Q: The target is a barstar family protein from Deinococcus, possibly one domain of a longer chain. The binder is a nanobody, numbered sequentially along the chain shown. Everything below about structure and binding is a computer prediction; none of it has been measured at the bench.

Target sequence: MRLDDLVTFTDTPDLMDRPDRVVVTIPKQVTTLAELYDFYGEVLGRERYFGRNSAAFVDCLTNPERHATSWQEIVVWHPSLPHMGKRAVRRYFGDLLFALRRVHEIRGRSPSFPLRIRVVFRAGTRQQLVRWSQSELRWLGIDH

Starting nanobody: EVQLVESGGGLVQAGGSLRLSCVASGITSRSRQLAWYRQPPGNERDWVATILGSKKLYADSVKGRFTVSRDNAKNTLYLQMNSLEPEDTATYYCWDAIFEIWGQGTLVTVSS

Modelled complex:
């Protein structure tokens, strides 16, 4: 499993809206994990129940019965790293990799998994994310 | 060809209210995600609020006081600011999160 199979790093993301596709941009000035998770809760249609914590985030991404949305594809765009500090960014990226690896495994066994979640970062963020997340990448068996 | 134009800034007394407007034209009039930012004097630009379709997200510092809304017929994004404090003094910017386009800003000054 390669990092680039789970997350896209590019300076030219496809941000075009389509009837079955929504793009969500994460502002760099988000200062807490809770604020960041609010963006995911809103786009996944879980505004009423969505906890603002890592466990709720991972559960929401990996459990299709928790998806209360009509979209077939969600694109989460990070034009830069959120300004939350290293520890919070590392926790976010680790939780994200864990969840996306799990989603990838589920889709491999069930191609009809209804929602495609595409997480995209600006290309220049790759090196820093990898440097900060070495232990998570190793523990998850993600090549980079 | 693509413009975001803010208006409605001015001087207001602490505890007061003010409504900002941002008129979107061209490709930004169809964007699903627009946002308000603010830049306090001598400081960096801070995220305030985002509208994503009908969904509304707020920085924790403004929750309960500020409301973002959108009138698609007028291609206008609004920021209703209530219970204003001197710390809310800033230049407020409209931002298209998808195309990364900024408006020119409107100054809000909150006096005690």
């Amino acid at each position: 499993m390669r990092l680039d199979d789970l997350v896209t790093f590019t300076d030219t993301p496809d941000l075009m809206d389509r009837p079955d596709r929504v793009v969500v941009t994460i502002p760099k000035q988000v200062t807490t994990l809770a604020e960041l998770y609010d963006f995911y809760g809103e786009v996944l249609g879980r505004e009423r129940y969505f906890g603002r914590n890592s466990a709720a985030f991972v559960d929401c991404l990996t459990n299709p019965e928790r998806h209360a949305t009509s979209w077939q594809e969600i694109v989460v765009w990070h034009p830069s790293l959120p300004h939350m500090g290293k520890r919070a960014v590392r926790r976010y990226f680790g939780d994200l990799l864990f969840a996306l690896r799990r989603v990838h495994e589920i889709r491999g066994r069930s191609p009809s998994f209804p929602l495609r979640i595409r997480v995209v970062f600006r290309a220049g963020t790759r090196q820093q994310l990898v440097r900060w997340s070495q232990s998570e990448l190793r523990w998850l068996g993600i090549d980079h | 060809e693509v413009q975001l134009v803010e208006s409605g800034g001015g001087l207001v007394q602490a505890g007061g209210s003010l409504r900002l407007s941002c008129v979107a034209s061209g490709i930004t009039s169809r964007s699903r995600q627009l946002a308000w930012y603010r830049q306090p004097p001598g400081n960096e630009r801070d995220w305030v609020a985002t509208i994503l379709g009908s969904k509304k997200l707020y920085a924790d510092s403004v929750k309960g006081r500020f409301t973002v809304s959108r009138d698609n017929a007028k291609n206008t994004l609004y920021l209703q600011m209530n219970s204003l404090e001197p710390e809310d003094t800033a230049t407020y910017y409209c931002w298209d999160a998808i195309f990364e386009i900024w408006g020119q800003g409107t100054l809000v000054t909150v006096s005690s």

The first replacement is E100I, in CDR3. How does it fare?

A: It is predicted to be deleterious, so the start remains the incumbent. In the starting design, E100 hydrogen-bonds to the target's W77, touches P79 and forms a salt bridge with R122. Isoleucine can do neither polar job, and the model finds no reliable placement for the new design. The likely cost is an acid lost opposite a basic target residue.

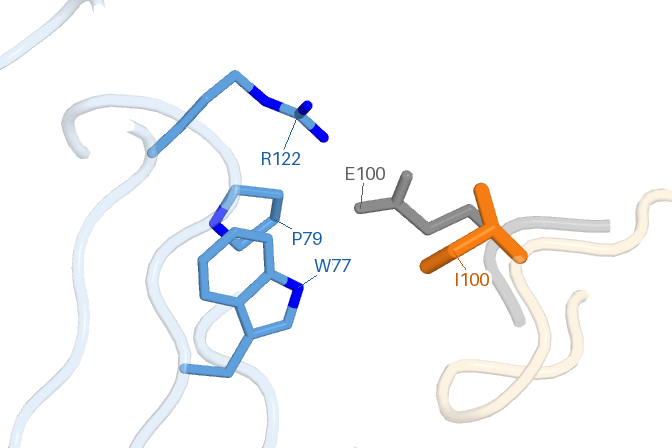
Close-up of E100I, with the old binder side chain in gray, the new one in orange, and the target's W77, P79 and R122 in blue. The close-ups each come from a single predicted structure, whose polar contacts are dashed; the description keeps to bonds found in a majority of the models.

Q: Next is Q33V, in CDR1. What does valine do there?

A: The design underperforms the incumbent in silico and is dropped. Q33 lies against T25, on a target strand, and its side chain hydrogen-bonds to that residue's backbone. Valine is smaller and cannot hydrogen-bond through its side chain. Losing that bond probably matters, although the variant's own pose is too uncertain to show what replaces it.

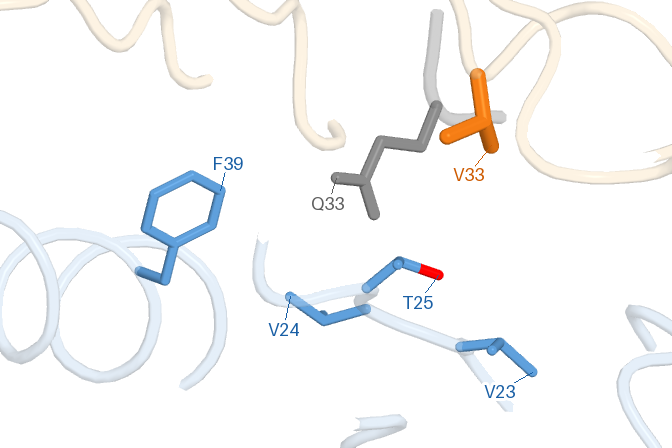
Close-up of Q33V, the variant laid onto the earlier design's pose, near the target's V23, V24, T25 and F39.

Q: And I98F, in CDR3?

A: Predicted to be neutral: it scores about level with the incumbent, which stays. I98 rests on L15, in a target loop. F98 keeps that contact and adds the neighbouring M16. All these side chains are nonpolar, so the swap is chemically compatible, but the extra contact brings no clear predicted gain.

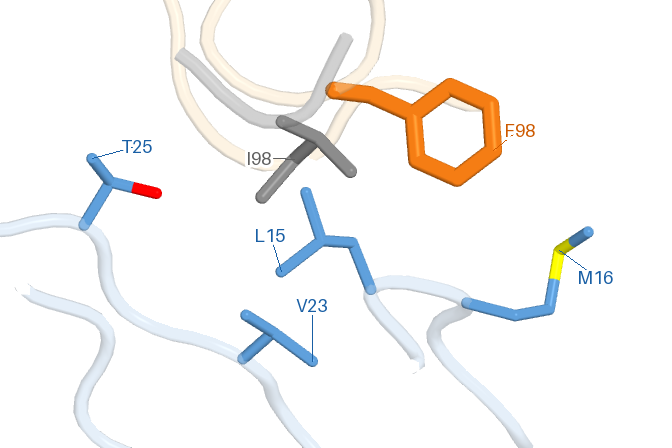
Close-up of I98F, with the target's L15, M16, V23 and T25.

Q: Now L52Y, in CDR2. How does tyrosine compare with leucine?

A: The modelled interface deteriorates, and L52 is kept. This leucine sits against two target valines, V24 on a strand and V43 on a helix. Tyrosine is bulkier and carries a polar hydroxyl, which may suit so greasy a spot poorly. With no dependable pose for the variant, that remains an inference.

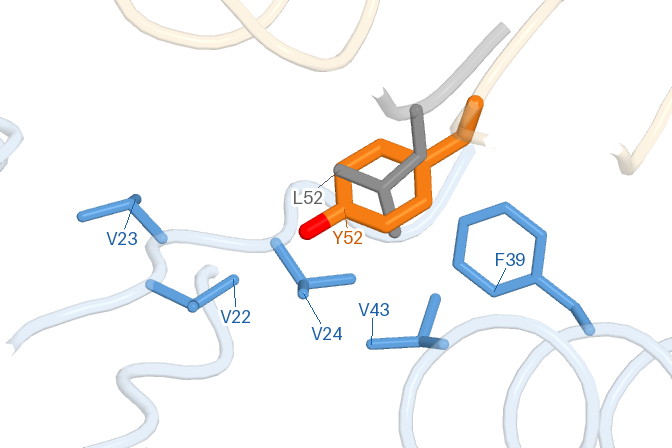
Close-up of L52Y, with the target's V22, V23, V24, F39 and V43.

Q: What about A59L, at the end of CDR2?

A: It scores below the incumbent, so A59 stays. The alanine makes only marginal contact with the target's E35, on a helix. Leucine would place a larger, nonpolar side chain near that acid, which offers it no obvious partner. The model does not settle on a pose, so how the bulk is accommodated is unknown.

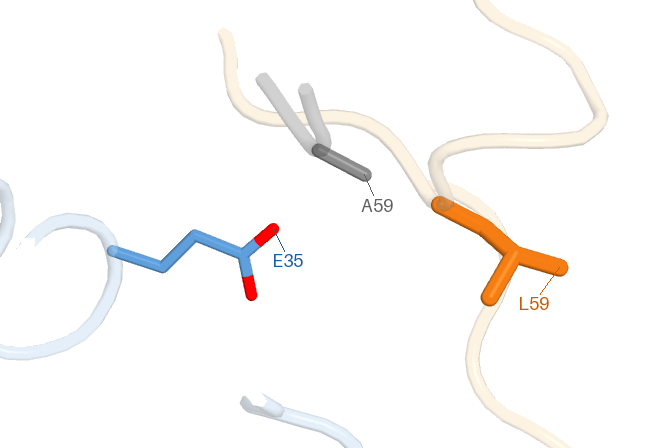
Close-up of A59L, beside the target's E35.

Q: The next replacement is L57I, also in CDR2. Same atoms, different branching: does it matter?

A: It does in the model. The design outperforms the incumbent in silico and becomes the new one, carrying I57 forward. L57 touches D38, F39 and E42 along a target helix; I57 keeps F39 and E42 but lets go of D38. A nonpolar side chain probably gains little from a charged aspartate, so that loss may be cheap. The contacts do not show where the improvement comes from.

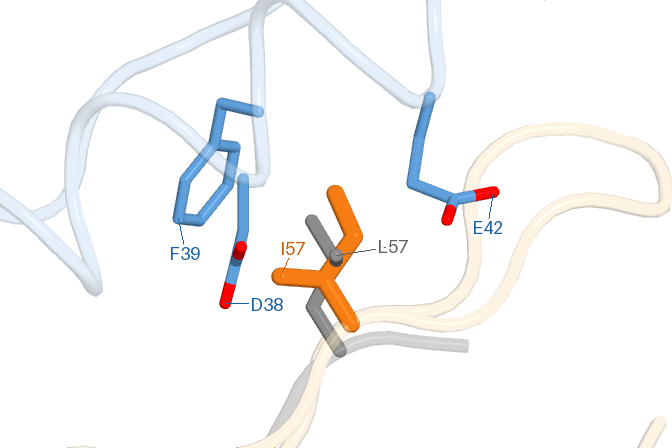
Close-up of L57I, with the target's D38, F39 and E42.

Q: With I57 in place, consider S54D, in CDR2.

A: This is predicted to be strongly deleterious, and S54 is retained. The serine has no steady contact with the target, so the contacts cannot explain so large a drop, and the variant has no trustworthy pose. One possibility is charge: the neighbouring K55 lies against the target's acidic E42, and another negative charge in this loop could be unwelcome.

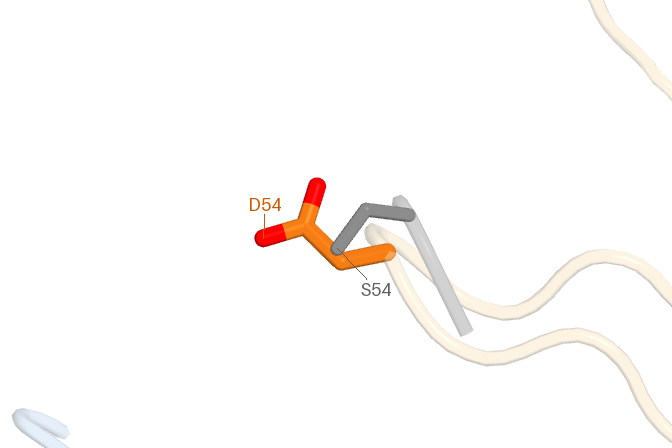
Close-up of S54D, the variant laid onto the earlier design's pose, with no target residue near enough to be drawn.

Q: Then R32Q, in CDR1. Glutamine is still polar; is that enough?

A: Not according to the predictions: the design falls far below the incumbent, and R32 remains. In the incumbent, the arginine reaches D17 and W71, in target loops, and V22 on a strand. Glutamine is shorter and uncharged, so it gives up the attraction to acidic D17. That fits the result, though the model cannot place the variant confidently.

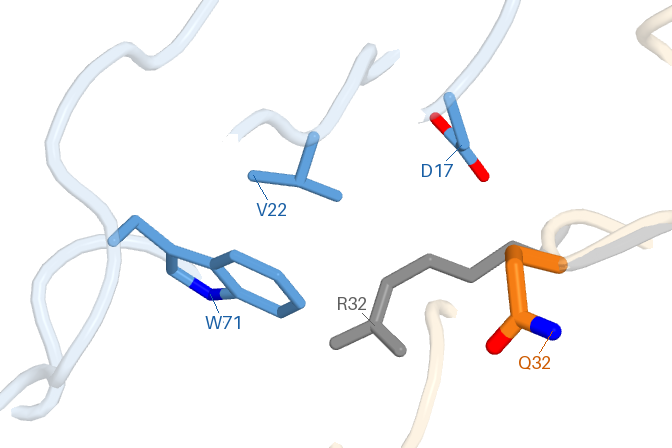
Close-up of R32Q, the variant laid onto the earlier design's pose, with the target's D17, V22 and W71.

Q: T50W puts a large aromatic into CDR2. What happens?

A: The modelled interface deteriorates badly, so T50 stays. T50 touches the target's F39. W50 keeps that and adds P27, and elsewhere L52 meets E42 and K55 meets D38. But the whole pose shifts: R32 loses W71, while W47 loses P27 and V30. The bulky ring probably displaces neighbours that were already well used, so its own added contact is a poor trade.

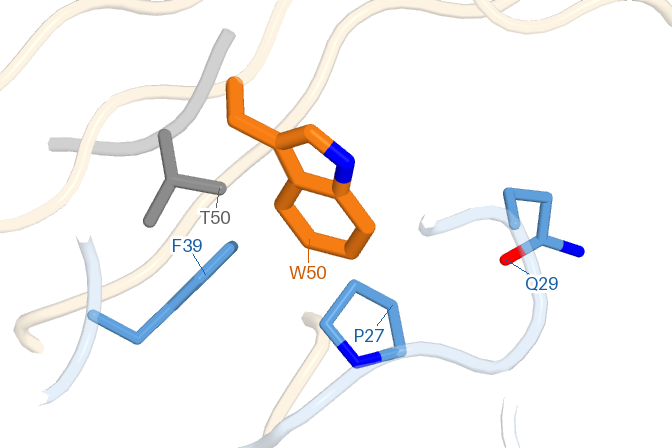
Close-up of T50W, with the target's P27, Q29 and F39.

Q: Back to CDR3 for I98V, a trim of one carbon.

A: It scores far above the incumbent and replaces it, so the design now carries I57 and V98. I98 had been touching L15 and V23; V98 touches M16 instead. Around it, R32's backbone gains a hydrogen bond to D17, F99 reaches M16 and E100 rests on L15. In exchange, A97 loses T25 and E100 loses its salt bridge with R122. A smaller side chain may let the loop settle differently, but gains and losses are mixed, and the contact list does not account for the size of the effect.

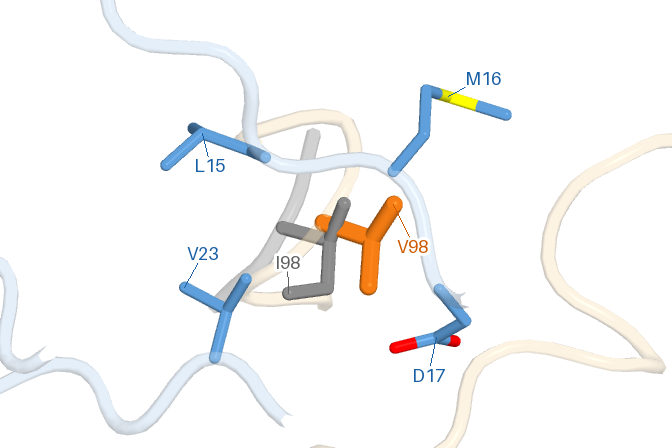
Close-up of I98V, with the target's L15, M16, D17 and V23.

Q: L52I repeats the leucine-to-isoleucine swap, now at position 52.

A: Here it is predicted to be highly deleterious, and L52 is kept. In the incumbent, the leucine lies among the target's V22, V24 and V43. Isoleucine is just as nonpolar and just as large, so polarity cannot be the reason; side-chain shape is the likelier one. No reliable pose emerges to confirm it.

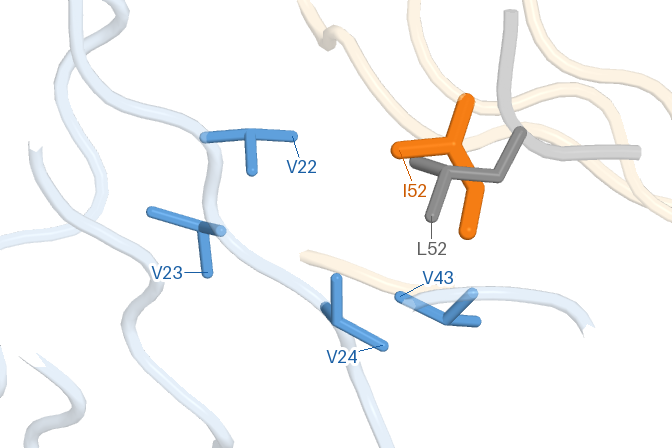
Close-up of L52I, with the target's V22, V23, V24 and V43.

Q: What does S31N do, in CDR1?

A: It drops far below the incumbent in silico, so S31 stays. The serine only grazes D17. N31 gains contact with V22 and W71, and S29 picks up a hydrogen bond to D17. Yet next door R32 loses everything it had with D17: the backbone hydrogen bond, the packing and the salt bridge. Losing that pairing of opposite charges plausibly outweighs the gains.

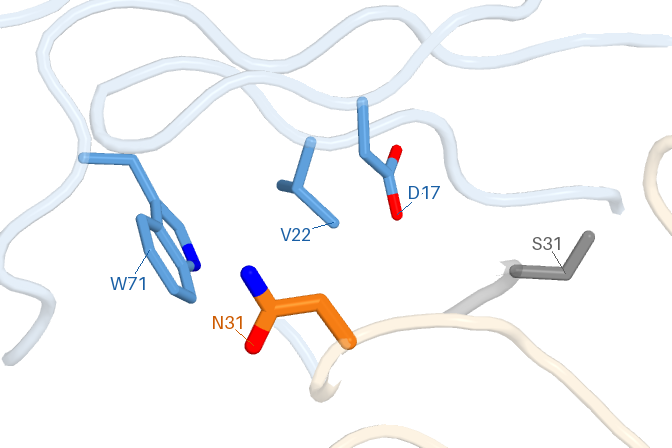
Close-up of S31N, the old binder laid onto the new pose, with the target's D17, V22 and W71.

Q: E100D keeps the negative charge in CDR3 but shortens the side chain. How does it score?

A: Far below the incumbent, which keeps E100. In this incumbent the glutamate rests on L15 and no longer pairs with R122. Aspartate has the same charge, so reach is the natural suspect: a shorter side chain may not cover L15. The variant's pose is too uncertain to check.

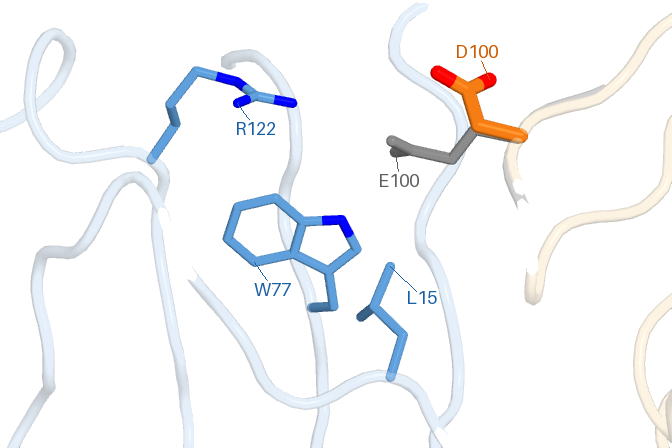
Close-up of E100D, the variant laid onto the earlier design's pose, with the target's L15, W77 and R122.

Q: And R30S, in CDR1?

A: The replacement is predicted to be strongly deleterious, and R30 is retained. The arginine comes only marginally close to D17, so direct contacts say little about a drop this large. Removing a positive charge near an acidic residue may weaken a longer-range attraction, but without a dependable pose that stays tentative.

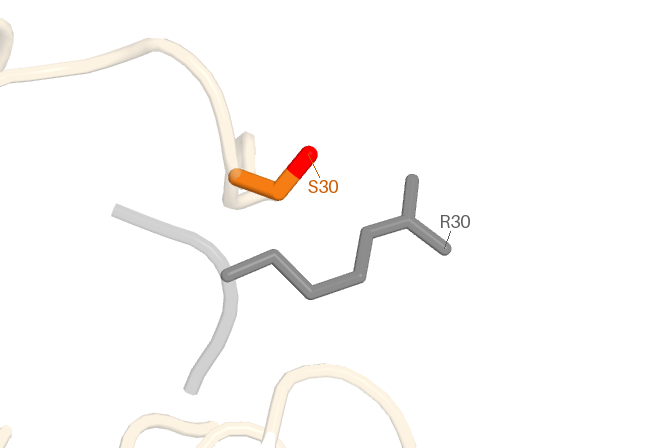
Close-up of R30S, with no target residue near enough to be drawn.

Q: F99S swaps a CDR3 aromatic for a small polar residue. What is the verdict?

A: Predicted to be beneficial: the design scores above the incumbent and takes its place, now with I57, V98 and S99. F99 touches M16, whereas S99 has no steady target contact. S29 gains a hydrogen bond to D17, and R45's backbone gains one to Q29. R32, however, gives up its backbone hydrogen bond and salt bridge to D17, and a side-chain hydrogen bond to the backbone of R18. The aromatic contact seems dispensable, but the contacts do not clearly explain the gain.

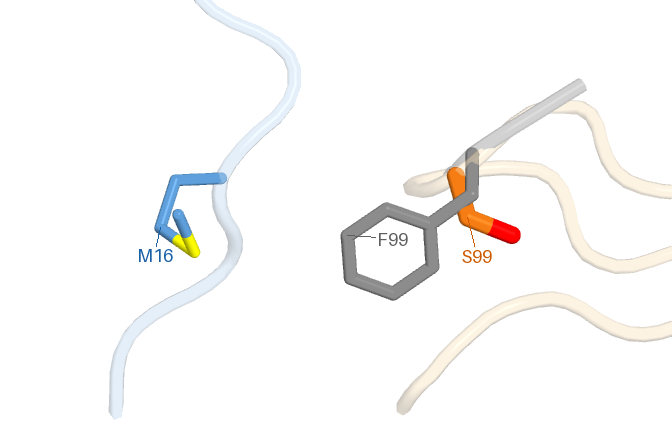
Close-up of F99S, with the target's M16.

Q: Now R32N, a second uncharged replacement at this CDR1 position.

A: It does far worse than the incumbent in the predictions, so R32 stays. R32 packs against D17; N32 hydrogen-bonds to it instead. Even so, the pose shifts, S29 loses its hydrogen bond to D17, and W47 loses P27 and V30. Asparagine is shorter and lacks the positive charge, which probably makes it a weak substitute beside an acid.

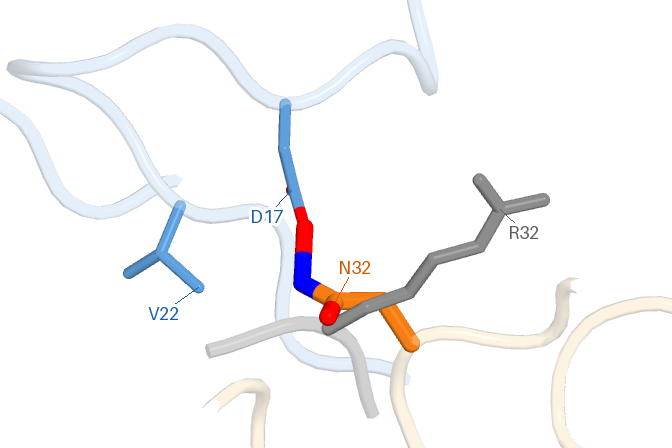
Close-up of R32N, with the target's D17 and V22.

Q: Which design is the overall best, then?

A: The one carrying L57I, I98V and F99S together, predicted to be far better than the start. Its modelled interface is a confident one.

Final nanobody: EVQLVESGGGLVQAGGSLRLSCVASGITSRSRQLAWYRQPPGNERDWVATILGSKKIYADSVKGRFTVSRDNAKNTLYLQMNSLEPEDTATYYCWDAVSEIWGQGTLVTVSS

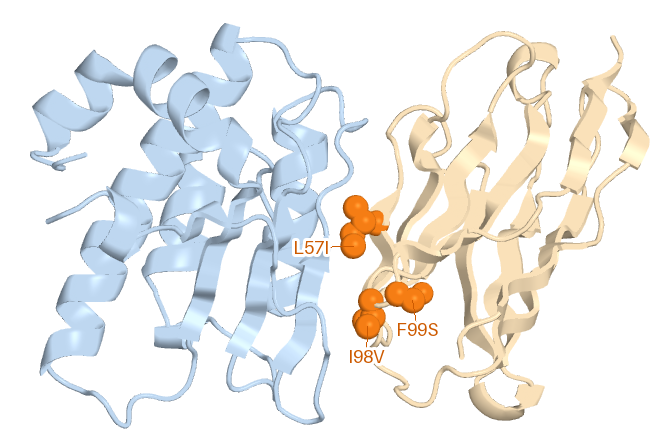
The whole final complex, with the target in pale blue, the binder in pale orange, and the side chains that differ from the start as orange spheres.

Q: So what does this target want from a binder?

A: The predictions favor a positive CDR1 facing acidic D17. R32 should stay arginine, since neither glutamine nor asparagine replaces it. R30 and S31 are also best left alone, though R30's role is less clear. Q33 suits the strand edge at T25, where its side chain can hydrogen-bond to the backbone.

In CDR2, the target's valines call for leucine at 52; tyrosine and isoleucine both fail there in silico. Position 57, against F39 and E42, prefers isoleucine. Position 50 wants something small, because tryptophan disturbs W47, whose contacts with P27, V30 and F39 look central. W47 itself was never varied, nor were K55, D60 and K63, which face the charged residues E42, E35, R52 and D38. Avoid an acid at 54 and extra bulk at 59.

In CDR3, a compact nonpolar valine at 98 is favored beside L15 and M16, while phenylalanine does no better than isoleucine. Serine is favored over phenylalanine at 99, though that was tested only with V98 present. Glutamate at 100 needs both its charge and its length, as far as the isoleucine and aspartate designs can tell.

The broader lesson is that an added contact is not automatically a gain: T50W and S31N each add some and are still predicted to bind much worse.